# Nanobody substitutions at the helix and strand face of a nucleotidyl transferase domain

The target is a polymerase nucleotidyl transferase domain-containing protein from an Anaerolineales bacterium. Its site combines a helical surface with neighbouring beta strands. All binding effects described here come from computed structures, and neither structures nor outcomes have been measured.

Target sequence: MIRQELPKHLEQREHNAIFDCSQRLKVKLANSLVNLQLFGSKARGDFNEDSDIDLLVIIAGLKPPIRWLIYEVAADCSLQYDVLINTHVLDKQRWDEIERHQDTLWREIERDGVPLLDLTPITAQ

Starting nanobody: QVQLQESGGGLVQAGGSLRLSCAASGRTFSSYSAGWFRQAPGKEREFVAAIDPGGSDTNYADSVKGRFTISRDNAKNTVYLQMNSLKPEDTAVYYCAAFKEGEYSFTVAYWGQGTQVTVSS

Modelled complex:
Amino acid sequence: MIRQELPKHLEQREHNAIFDCSQRLKVKLANSLVNLQLFGSKARGDFNEDSDIDLLVIIAGLKPPIRWLIYEVAADCSLQYDVLINTHVLDKQRWDEIERHQDTLWREIERDGVPLLDLTPITAQ
Amino acid sequence: QVQLQESGGGLVQAGGSLRLSCAASGRTFSSYSAGWFRQAPGKEREFVAAIDPGGSDTNYADSVKGRFTISRDNAKNTVYLQMNSLKPEDTAVYYCAAFKEGEYSFTVAYWGQGTQVTVSS
Repeated sequence: MIRQELPKHLEQREHNAIFDCSQRLKVKLANSLVNLQLFGSKARGDFNEDSDIDLLVIIAGLKPPIRWLIYEVAADCSLQYDVLINTHVLDKQRWDEIERHQDTLWREIERDGVPLLDLTPITAQ
Repeated sequence: QVQLQESGGGLVQAGGSLRLSCAASGRTFSSYSAGWFRQAPGKEREFVAAIDPGGSDTNYADSVKGRFTISRDNAKNTVYLQMNSLKPEDTAVYYCAAFKEGEYSFTVAYWGQGTQVTVSS
């Protein structure tokens, strides 16, 4: 198993927010959570002070209650850690269409995406 | 750019009702999901309720389900929180929030200043 580390240029509160958000989503969504990735300027390191934390969230069988659950988790983490989490939530079938057409979002993920499902734990508990 | 202003907070007896309003400035508020958070003394700020741009999809924290109702009037750029059967544990500062949405994206873009709700026994 290959463990991932978050980019070292992130502030501590950003690290904590991404890790906590990722763990909450993994627990609440279980097997429905197909993919979770950090992307955008925080993944690349070319951010400014107004930049969001961009997360890609791919769900098998996406429905409105699952979408709102993801938004709640992201908003709670945004508030708790004083960050801006921008979630990009797609159903797996829709993501497959985006990949097939190689749309801008797919290209950005292929270029910059940081997988989050196998993050290295920050603290031992 | 959106600015949010809460109103309607105050002192109310347990079992009573109160309606919070969140008035937004900005032509594009109807494209945002909106919601309410609260922060009680000595506790972290917590989610209360959310509503989608069209007003049809709502979500509530378990602690308020059946007692609180979120609604919106896009013609008035306003989101409401009707709070019924109030309890002392509902005492908190209530904050309005707007969630920025794109085709696939969602983030909390704006926060209000908060309005105090105090429920006395």

Numbering is sequential along each chain and follows no antibody scheme. At the start, the nanobody's framework and CDR2 cover the target's helical residues Trp68, Glu72, Ala75 and Leu79. CDR3 runs along the target strand from Asn86 to Leu90, making backbone hydrogen bonds, and also reaches Tyr71 and Arg94.

## CDR3 along the target strand

The first variant is Glu103Asp, and predicted affinity decreases. The binder's glutamate forms a salt bridge with target Arg94. Aspartate keeps the charge with one methylene less reach, but this variant has no reliable modelled placement, so the fate of the bridge is unknown.

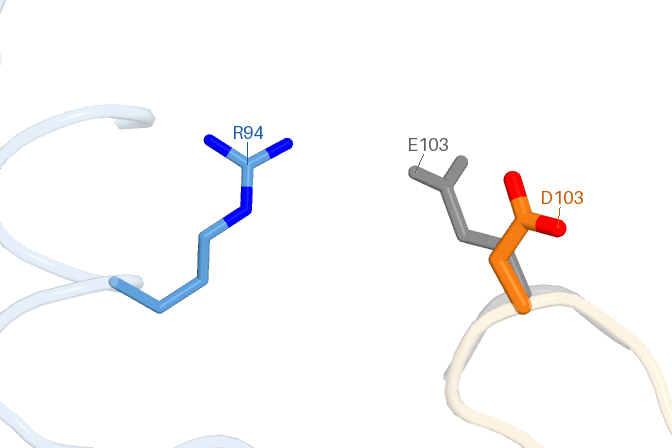
Glu103Asp beside target Arg94, with the old side chain gray, the new one orange and the target blue. Dashes in these pictures mark polar contacts in a single prediction; the text counts only contacts that most of the models share.

With Ser105Thr, predicted affinity decreases sharply. Serine rests against target His88, and threonine adds a methyl group close to the backbone. Crowding in this version of the loop is conceivable, though the complex is too uncertain to show it.

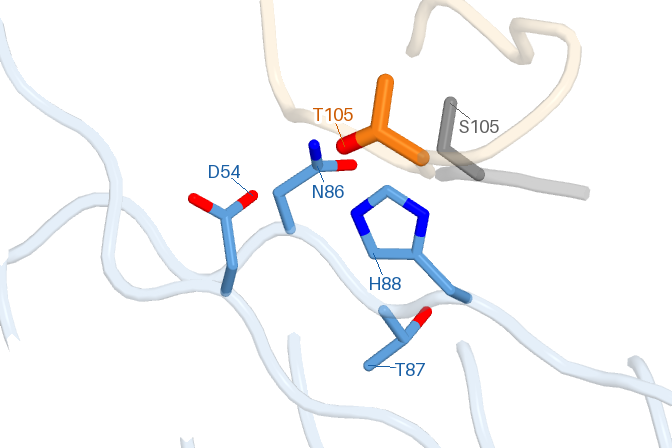
Ser105Thr laid onto the earlier design's pose, near target Asp54, Asn86, Thr87 and His88.

Tyr104Leu decreases predicted affinity. Tyrosine contacts target His88, Leu90 and Ile98, hydrogen bonds to Arg94, and pairs its backbone with Val89. Leucine lacks both ring and hydroxyl, but without a dependable pose neither loss can be blamed.

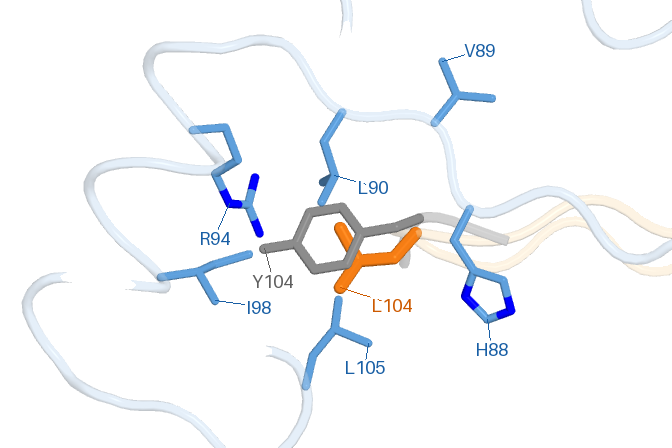
Tyr104Leu among target His88, Val89, Leu90, Arg94 and Ile98.

For Lys100Asn/Tyr104Ile/Ser105Thr, the decrease in predicted affinity is large. Binder Lys100 has no persistent target contact, while the other two substitutions alter adjacent residues touching target His88. The binding geometry is unresolved, and the three effects cannot be separated.

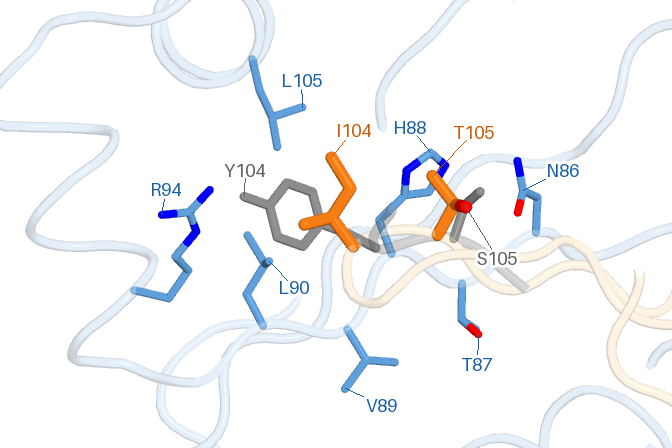
Tyr104Ile and Ser105Thr along the target strand from Asn86 to Leu90.

Ser105Asn also decreases predicted affinity. A larger amide replaces the hydroxyl beside target His88, and the new contacts cannot be established. The starting nanobody remains the best design so far.

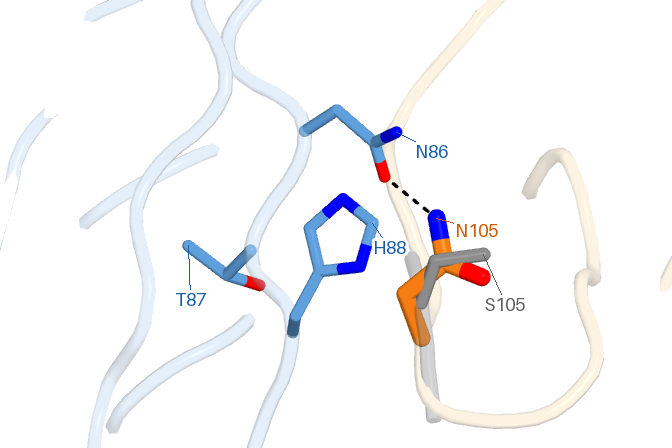
Ser105Asn opposite target Asn86, Thr87 and His88.

With Glu103Asp/Tyr104Ile/Ala109Leu, predicted affinity increases, making this the best design so far. Binder Asp103 keeps the salt bridge to target Arg94. Ile104 gives up tyrosine's contacts with target Arg94 and Ile98, but retains His88, Leu90 and the backbone bond to Val89. Binder Leu109, like the alanine, has no consistent partner, while framework Glu44 gains a salt bridge to target Lys28.

No single substitution can take the credit. Since Glu103Asp alone is unfavorable, its effect appears to depend on, or be outweighed by, its companions.

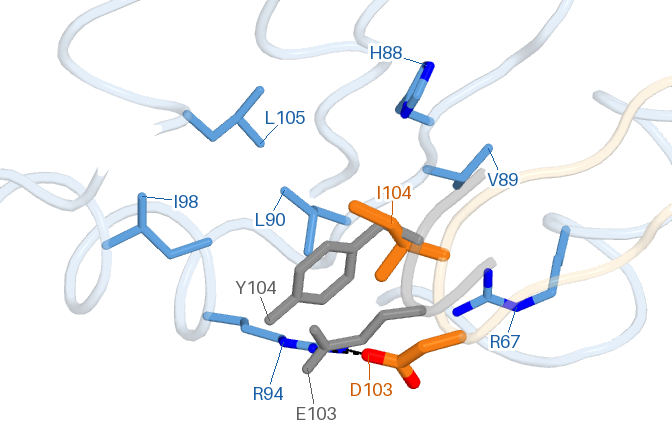
Glu103Asp and Tyr104Ile near target Arg67, His88, Val89, Leu90 and Arg94.

Adding Ser105Thr to this new background decreases predicted affinity sharply. Serine still lies against target His88, and threonine again leaves the nanobody's position uncertain. The three retained substitutions are evidently not enough to accommodate it.

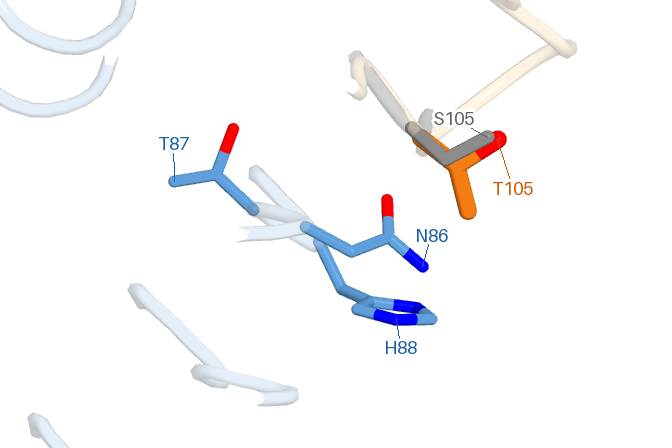
Ser105Thr beside target Asn86, Thr87 and His88.

## The loops around target Trp68

Lys100Asn on its own increases predicted affinity and is carried forward. Neither side chain holds a contact with the target, so the interface does not explain the gain. An effect on loop shape or overall charge is possible.

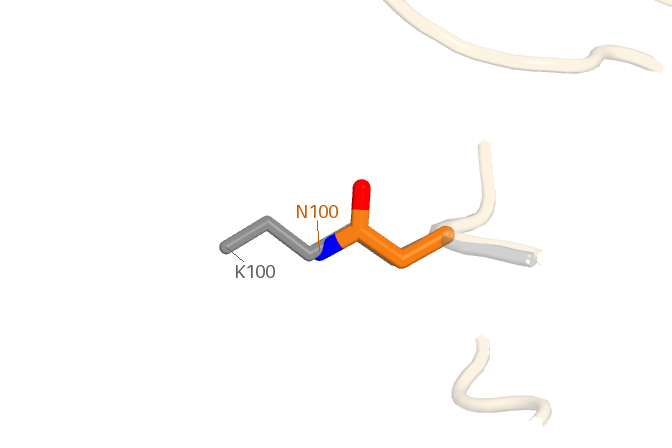
Lys100Asn, with no target residue close enough to be drawn.

Next comes Glu101Leu, which increases predicted affinity and is also kept. Glutamate only grazes target Trp68 and Tyr71, whereas leucine settles against both. The likely reason is that aromatic rings offer a good surface for a hydrocarbon side chain, while a carboxylate pays to shed its water there.

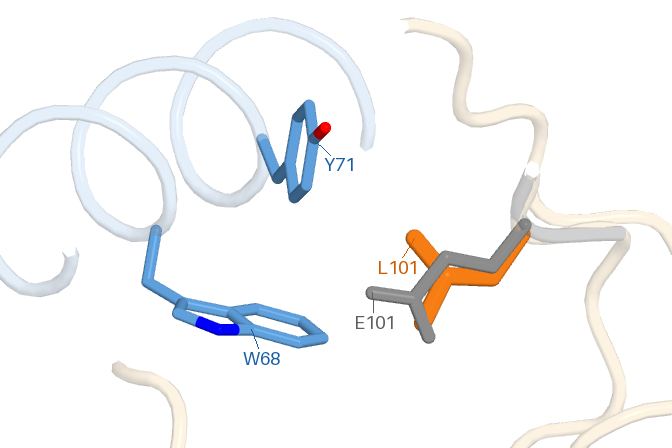
Glu101Leu beside target Trp68 and Tyr71.

With Leu101Val, predicted affinity decreases. Valine loses both aromatic contacts, and a contact gained between binder Ile104 and target His88 does not compensate. Hydrophobicity alone seems insufficient: valine is a carbon shorter and probably cannot reach. Leucine stays.

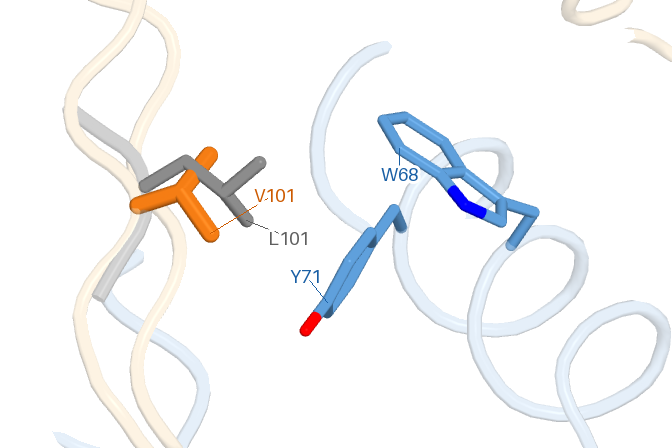
Leu101Val beside target Trp68 and Tyr71.

Gly54Ser leaves predicted affinity essentially unchanged. This CDR2 position has no lasting target contact with either residue, which fits a neutral result. Glycine is retained.

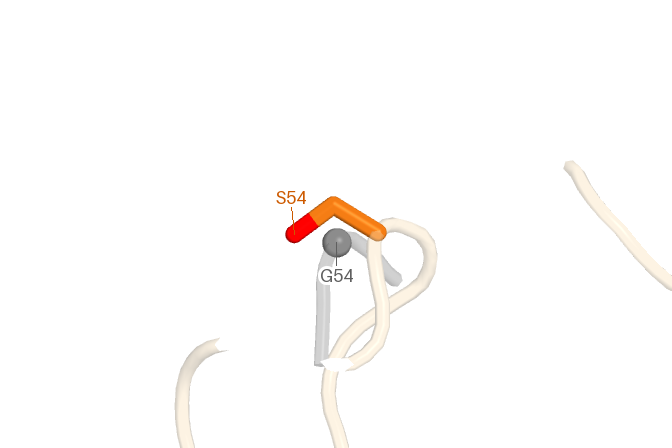
Gly54Ser, with no target residue near enough to appear.

Ala50Tyr decreases predicted affinity. Both residues contact target Trp68, but with tyrosine present, binder Phe99, Leu101 and Phe106 all lose that ring. Framework Phe37 gains contact with target Ala75, and framework Arg45 with Asp76 and Leu79, without offsetting the loss. The bulky tyrosine plausibly keeps CDR3 away from the tryptophan, where alanine leaves room.

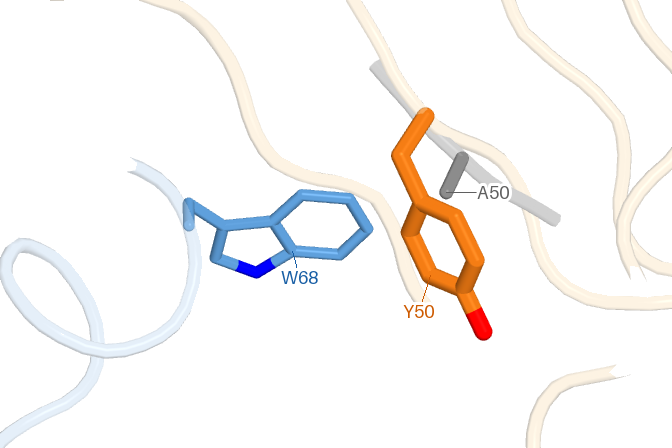
Ala50Tyr next to target Trp68.

## Across the helix and strand

Asn59Phe/Phe106Arg/Val108Asp produces a large decrease in predicted affinity. Beforehand, binder Asn59 touches target Trp68, and binder Val108 touches Ala75. Binder Phe106 lies against target Trp68 and Tyr71 while pairing its backbone with Thr87. The variant cannot be placed reliably. Putting two charges on a largely nonpolar surface is a reasonable suspect, although no substitution is isolated.

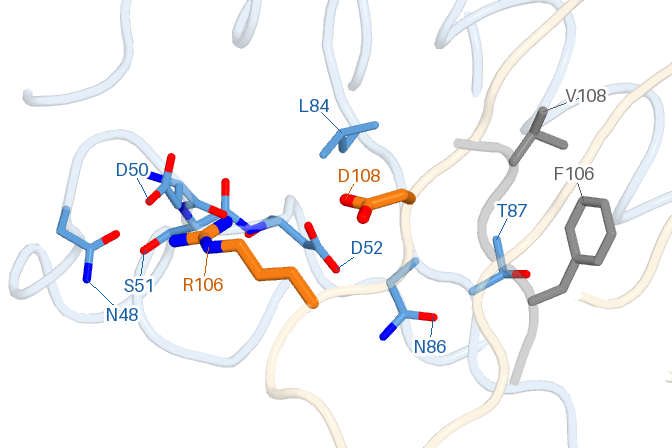
Phe106Arg and Val108Asp laid onto the earlier design's pose, near target Asp50, Asp52, Leu84, Asn86 and Thr87.

With Tyr32Leu/Ser105Thr/Val108Ile, predicted affinity increases, and all three are kept. Binder Ser105 by now only brushes target Tyr71, Asn86, Thr87 and His88, whereas threonine sits against His88. Ile108 maintains the contact with target Ala75 using a larger hydrophobic side chain. Binder position 32 has no regular partner before or after, and binder Phe106 loses target Trp68.

Threonine at 105 accompanies a steep decline in each earlier appearance, so it is not simply too big for the site. Its two companions, or the intervening changes at binder positions 100 and 101, may let the loop accept it.

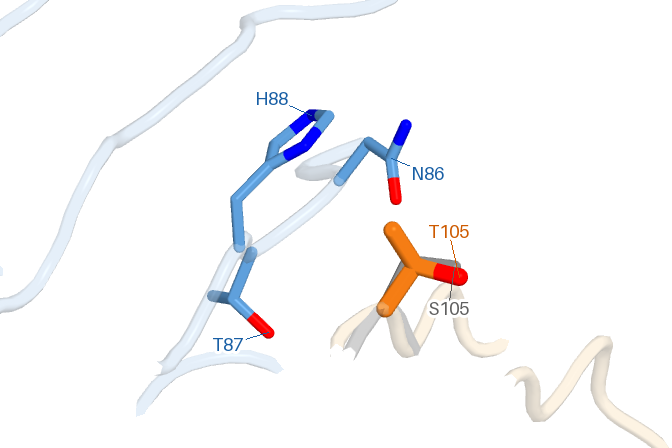
Ser105Thr facing target Asn86, Thr87 and His88.

For Asn59Tyr/Asp103Glu/Leu109Trp, predicted affinity decreases sharply. Binder Tyr59 keeps the contact with target Trp68 and adds a hydrogen bond to it. However, Glu103 loses the salt bridge to target Arg94 and only skims Arg67, while Trp109 loses leucine's faint contact with target Leu84. The missing bridge may contribute, but glutamate forms it in the starting design, so its loss probably reflects the changed surroundings.

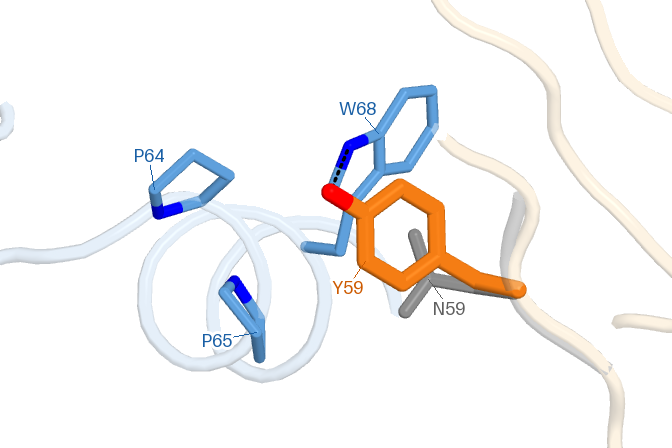
Asn59Tyr near target Pro64, Pro65 and Trp68, with the old binder laid onto the new pose.

## The whole interface

The best design overall carries Tyr32Leu/Lys100Asn/Glu101Leu/Glu103Asp/Tyr104Ile/Ser105Thr/Val108Ile/Ala109Leu. Its predicted affinity is far above that of the start, and its interface is modelled with confidence.

Final sequence: QVQLQESGGGLVQAGGSLRLSCAASGRTFSSLSAGWFRQAPGKEREFVAAIDPGGSDTNYADSVKGRFTISRDNAKNTVYLQMNSLKPEDTAVYYCAAFNLGDITFTILYWGQGTQVTVSS

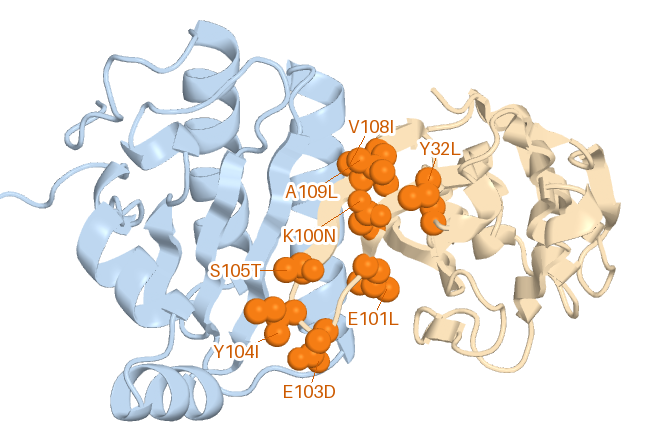
The final complex, with the target pale blue, the binder pale orange and side chains that differ from the start as orange spheres.

The predictions favor a binder that covers the target helix with mostly nonpolar side chains. Leucine at binder position 101 reaches target Trp68 and Tyr71, and a small residue at 50 shares Trp68 with binder Asn59 and Phe99. Further along, binder Phe106, Ile108 and Trp111 gather around target Ala75, and framework Phe47 meets target Trp68 and Glu72.

Along the strand, the favored CDR3 pairs its backbone at 104 and 106 with target Val89 and Thr87, with binder Thr107 hydrogen bonding to Asn86. It offers a hydrophobic side chain at 104 to target Leu90 and a small hydroxyl-bearing one at 105 to His88. Acidic residues at binder positions 103 and 44 meet target Arg94 and Lys28.

The predictions argue against bulk at binder position 50, a short or acidic residue at 101 and, less certainly, charges at 106 and 108. Substitutions at 103 to 105 are best judged in context: every lone change tried there decreases predicted affinity, yet all three positions differ in the best design.